A helical minibinder against a bacterial glyoxalase family protein

The binder covers a broad, mostly hydrophobic surface of its target, a bacterial protein of the glyoxalase/bleomycin resistance/dioxygenase family. Several strands form the floor of this surface, with helices on its flanks and polar loops around the rim. The binder has 74 residues and three helices. None of these designs has been made or assayed, so every structure and outcome is a computed prediction.

Target sequence: MKRFHVNVRIKDLTESVAFYTALFGTEPTVLKEDYAKWMLEDPRINFAISLRPENAGIEHLGIQAESPEELIEVYGRLKNAKATIREEGKCTCCYAKSEKSWITDPQGVDWEAFYTFGSATVYGEGQNARPASQTQNAVEV

Starting binder sequence: HSSSSSSSSDDAARAFREFFRALWEALENGDGSPDFFRLAKEFAEAARESGGDPKAFAEAAARAYNRWRDSSSS

Residues belong to the binder unless identified as the target's. At the outset, helix 1 lays F20 across target F4, V6, F24, I45 and F47, while W24 packs near the target's N-terminus and R21 forms a salt bridge with target D42. Helix 2 meets target W111 and I58, and helix 3 begins beside target F19. Each variant is built on the best design so far and compared with it.

The first variant, L27->K, is predicted to bind far more weakly. L27, in helix 1, packs against target K2, F4 and I63, but with lysine the model finds no reliable binding position. The likely cause is a positive charge placed among hydrophobic side chains and beside another lysine.

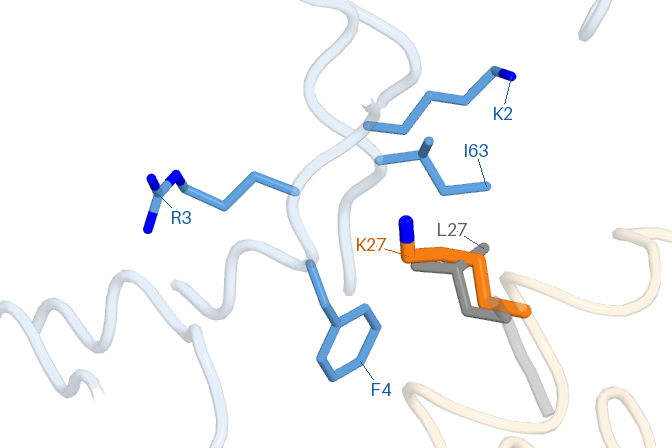
L27->K near target K2, F4 and I63, with the old side chain in gray, the new one in orange and target residues in blue. Here and below, any dashes link polar atoms that lie close in one sampled model; the discussion ignores those that don't recur across predictions.

With L23->F/P54->M/A58->F, the modelled interface deteriorates severely. Originally L23 touches target F4, while P54 and A58 in helix 3 both rest on target F19. All three replacements are bulkier, and the variant has no dependable placement. Crowding is plausible, although no single mutation can be blamed.

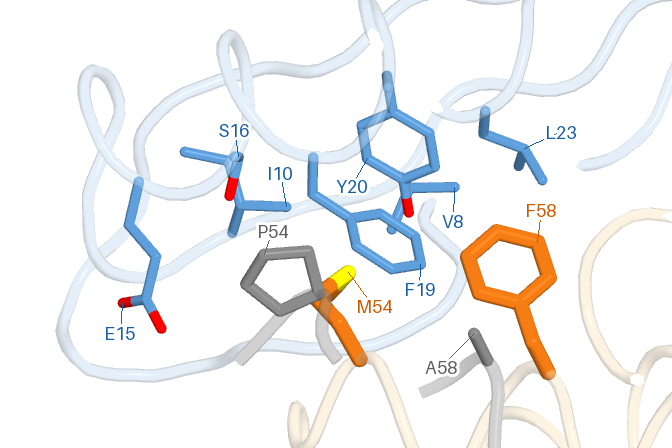
P54->M and A58->F beside target S16, F19 and Y20.

P54->E on its own sends predicted affinity sharply down and leaves the binding mode uncertain. The proline fits against target S16, F19 and Y20. Glutamate probably suits this aromatic patch poorly, and it adds negative charge where D53 already lies close to target E15. Proline may also help shape the start of helix 3.

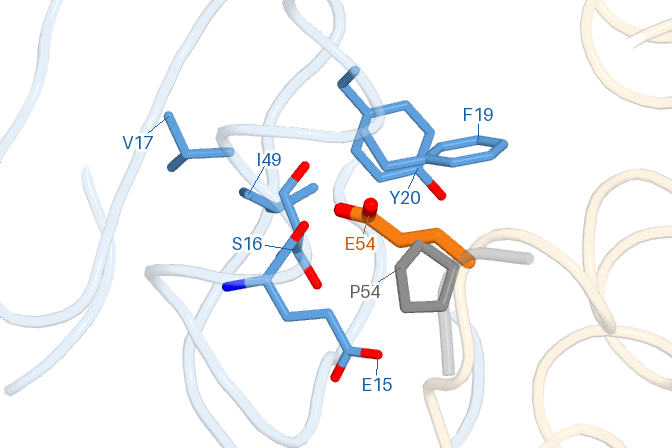
P54->E overlaid on the earlier pose, near target E15, F19 and Y20.

L27->I ranks about level with the starting design and is not kept. Isoleucine retains target I63 and trades target K2 and F4 for target W111, while F43 picks up target L61. Set beside the lysine result, this suggests that hydrophobic character matters more at position 27 than exact shape.

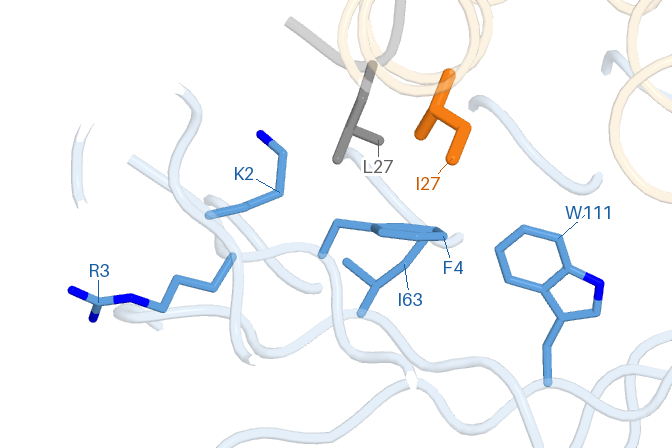
L27->I among target K2, F4, I63 and W111.

F20->R/A40->G/F43->A is expected to reduce affinity greatly, and no convincing complex emerges. Arginine brings a charge into the hydrophobic cluster around F20. The other mutations trim away the side chains through which A40 meets target W111 and F43 meets target V6 and I58. Any of the three could account for the loss.

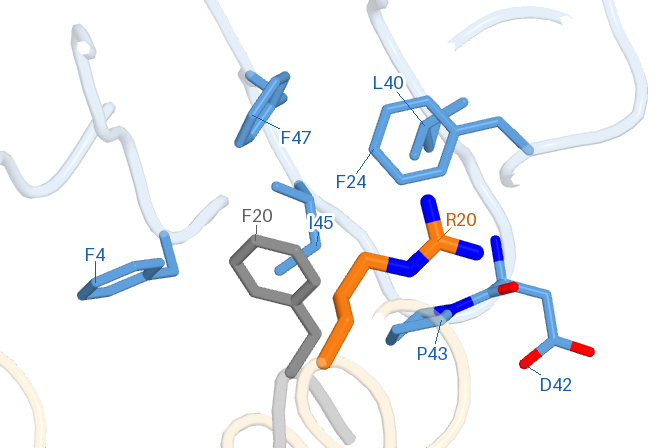
F20->R superimposed on the earlier pose, with target F4, F24, I45 and F47.

Predicted affinity hardly moves with R17->K/D31->S/K55->H, and the starting design stays. K17 and H55 pack on target L23 and F19 respectively, which their predecessors only graze. Position 31 remains at the fringe of target R77. These peripheral positions seem to accept other polar residues without much benefit.

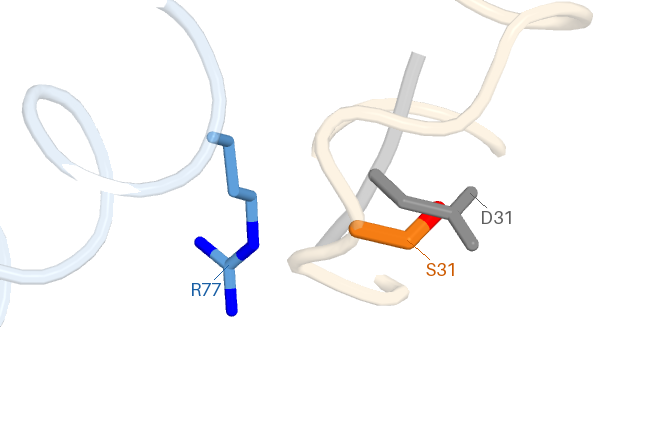
D31->S next to target R77.

The variant D31->E/D53->W/F57->W ranks far lower. It removes the like-charge pairing of D53 with target E15, which might seem helpful, but also enlarges F57, which packs on target V8. Two tryptophans may be too much bulk near the start of helix 3. With no trustworthy pose, their effects cannot be separated from each other or from the change near target R77.

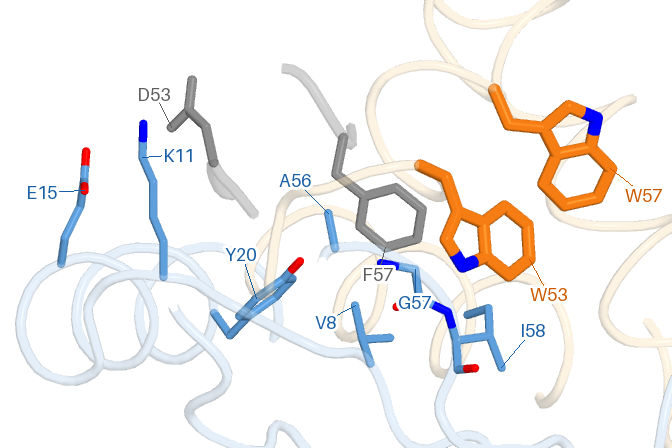
F57->W and D53->W laid onto the earlier pose, near target V8, K11 and E15.

E28->D leaves the modelled interface about as good as before and is set aside. The glutamate in helix 1 just brushes target M1, and the shorter aspartate brushes target K2 instead. K55 gains packing on target F19, with no evident benefit.

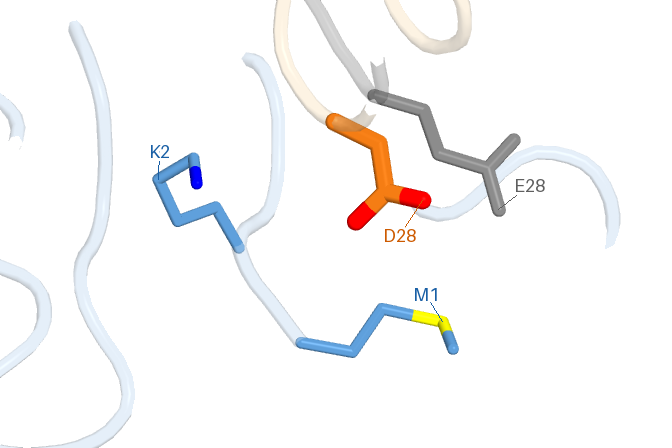
E28->D beside target M1 and K2.

For D31->N/F37->V/F43->Y, predicted affinity falls steeply and the binder's placement becomes unreliable. In helix 2, valine may be too short to replace F37 against target D105 and W111, and tyrosine adds a hydroxyl where F43 meets nonpolar target V6 and I58. Position 31 has already accepted serine, so the aromatic positions are the likelier culprits.

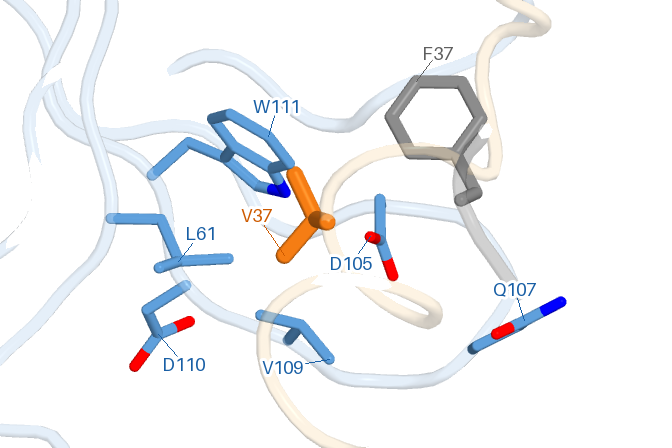
F37->V overlaid on the earlier pose, near target D105 and W111.

F20->Y/G30->N/A40->N is predicted to bind much more weakly, with no well-defined complex. It puts polar groups into two nonpolar contacts, those of F20 with the strand floor and A40 with target W111. It also replaces the loop glycine whose backbone hydrogen-bonds to target R77. Burying polar groups without partners is costly, though that explanation is not isolated here.

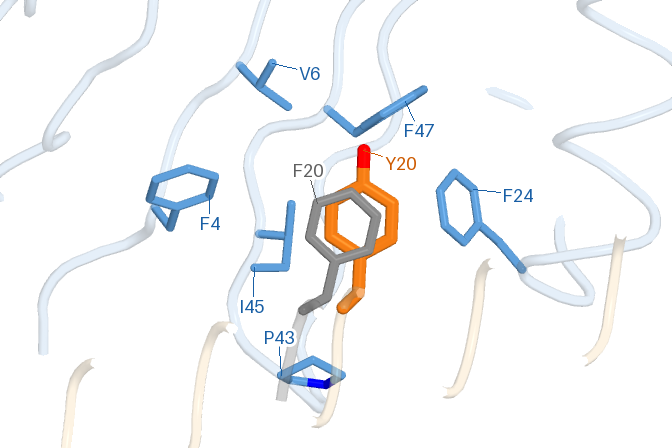
F20->Y superimposed on the earlier pose, among target F4, V6, F24 and F47.

With G32->F, the modelled interface improves, and this variant becomes the best design so far. G32, in the loop between helices 1 and 2, makes no lasting contact, whereas phenylalanine packs on target R77 and L78. F37 also gains target A81, and K55 gains target F19. The ring appears to extend the interface onto a flanking target helix, where leucine and the long arginine side chain offer surface to pack against.

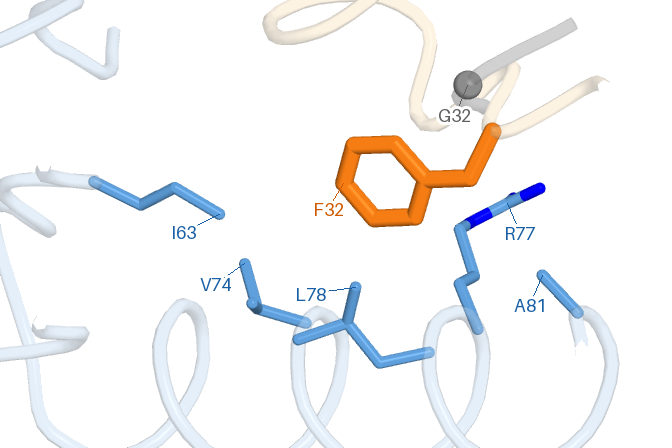
G32->F beside target I63, V74, R77, L78 and A81.

Next, F16->I/F32->H/K41->Y ranks lower and is dropped. Histidine still reaches target R77 and L78, but is more polar than phenylalanine. I16 keeps target L23 and loses target Y20, Y41 keeps target Q107 and loses target V109, and F20 no longer packs on target F4. The decline may reflect several small losses together.

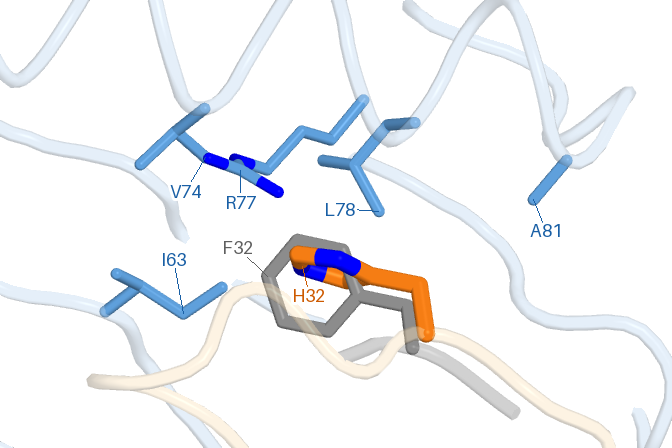
F32->H near target R77 and L78.

S2->P/L27->I/A58->V is expected to enhance affinity, and all three mutations are carried forward. Position 2 has no steady contact either way. I27 keeps target K2, F4 and I63 but gives up target R3, V58 stays on target F19, and F16 loses target Y20. Valine may fill its space better than alanine, and L27->I alone made little difference earlier, but the contacts do not reveal the source of the gain.

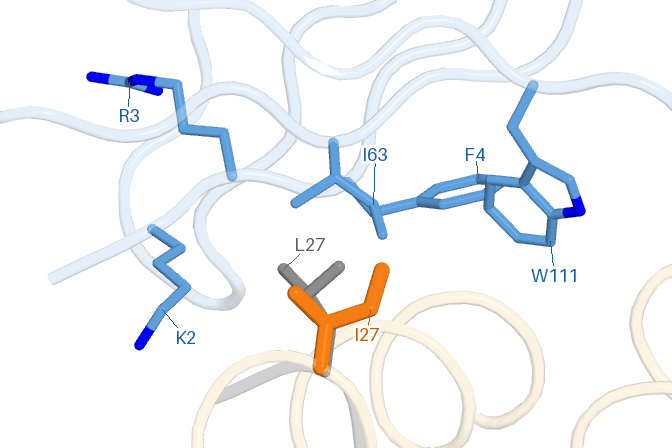
L27->I with target K2, R3, F4, I63 and W111.

F36->M/R38->Y/R48->Q brings no real change in predicted affinity and is not adopted. Methionine takes over the packing of F36 on target W111, suggesting that a flexible hydrophobic chain can stand in for the ring. Position 38 still only skims target Q107, and position 48 target A56 and G57. Elsewhere, I27 gains target W111 and F43 loses target F4.

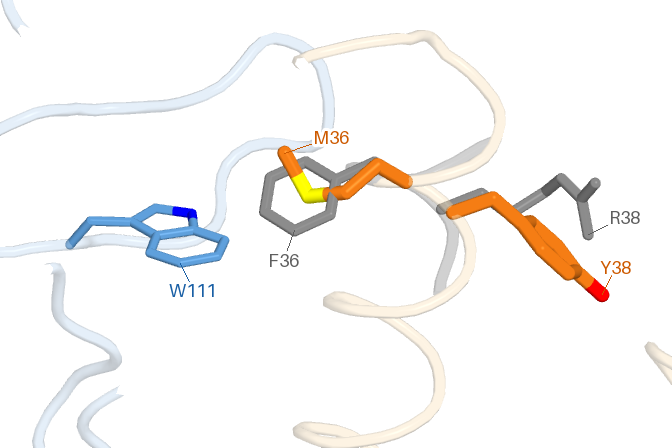
F36->M and R38->Y, shown with target W111.

Predicted affinity rises with S7->M/A15->G/L39->A, making this the best design so far. These positions, in the N-terminal tail, helix 1 and helix 2, have no steady target contact before or after. An effect on the binder's own conformation is possible, but the contacts offer no explanation.

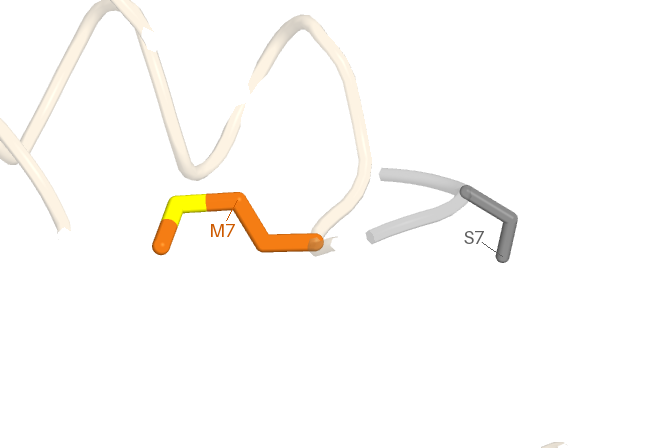
S7->M with the old binder laid onto the new pose, and no target residue close enough to draw.

H1->G/G51->R/S73->A ranks much the same and is left behind. Positions 1 and 73 lie at the chain ends and hold no contact with the target. R51, like the loop glycine it replaces, only grazes target K11 and A56, so its extra length apparently finds little to engage.

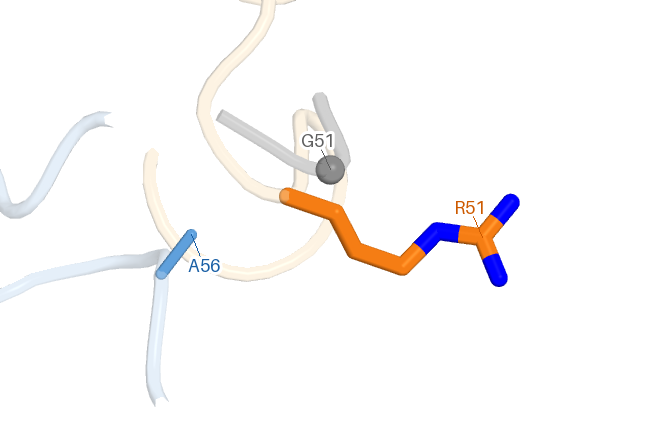
G51->R near target A56.

F36->S makes the modelled interface deteriorate drastically and is discarded. Serine loses the packing on target W111, and a new contact between I27 and that tryptophan does not compensate. Farther away, R17 loses its salt bridge and backbone hydrogen bond to target D42, and R21 comes off target P43. Since methionine was tolerated, position 36 seems to need hydrophobic bulk, perhaps to keep the whole binder seated.

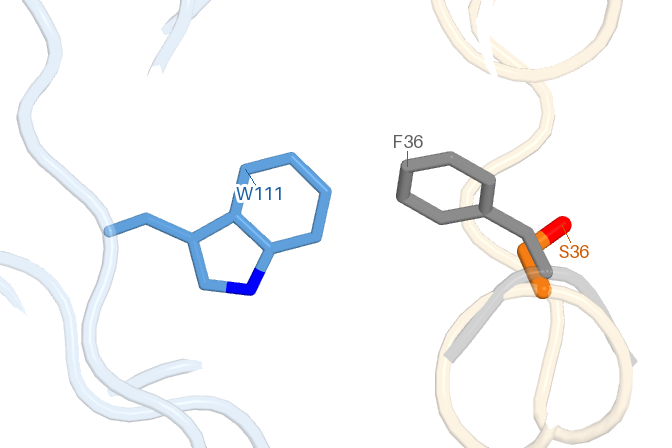
F36->S beside target W111.

The best design overall carries S2->P/S7->M/A15->G/L27->I/G32->F/L39->A/A58->V. It ranks far higher than the start, and its interface is predicted with confidence.

Final binder sequence: HPSSSSMSSDDAARGFREFFRALWEAIENGDFSPDFFRAAKEFAEAARESGGDPKAFVEAAARAYNRWRDSSSS

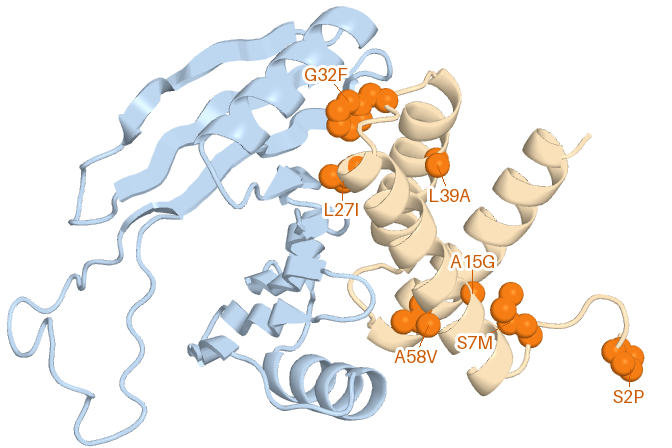
The whole final complex, with the target in pale blue, the binder in pale orange and side chains that differ from the start as orange spheres.

Against this target, the predictions favor a continuous hydrophobic face. Single mutations give the clearest guidance: leucine or isoleucine at 27 against target F4 and I63, phenylalanine at 32 against target R77 and L78, and proline at 54 against target F19 and Y20. Position 36 calls for a large nonpolar side chain on target W111, such as phenylalanine or, from a combined variant, methionine.

The modelled interface also rests on phenylalanines at 20, 37, 43 and 57, with small nonpolar residues at 40 and 58, although these were only changed in combination. At the rim, W24 and E28 hydrogen-bond to the backbone of target K2, and R17 and R21 pair with target D42. The predictions argue against charge at 27 or 54 and a small polar residue at 36. More tentatively, they disfavor polar groups at 20 or 40 and much extra bulk around the start of helix 3.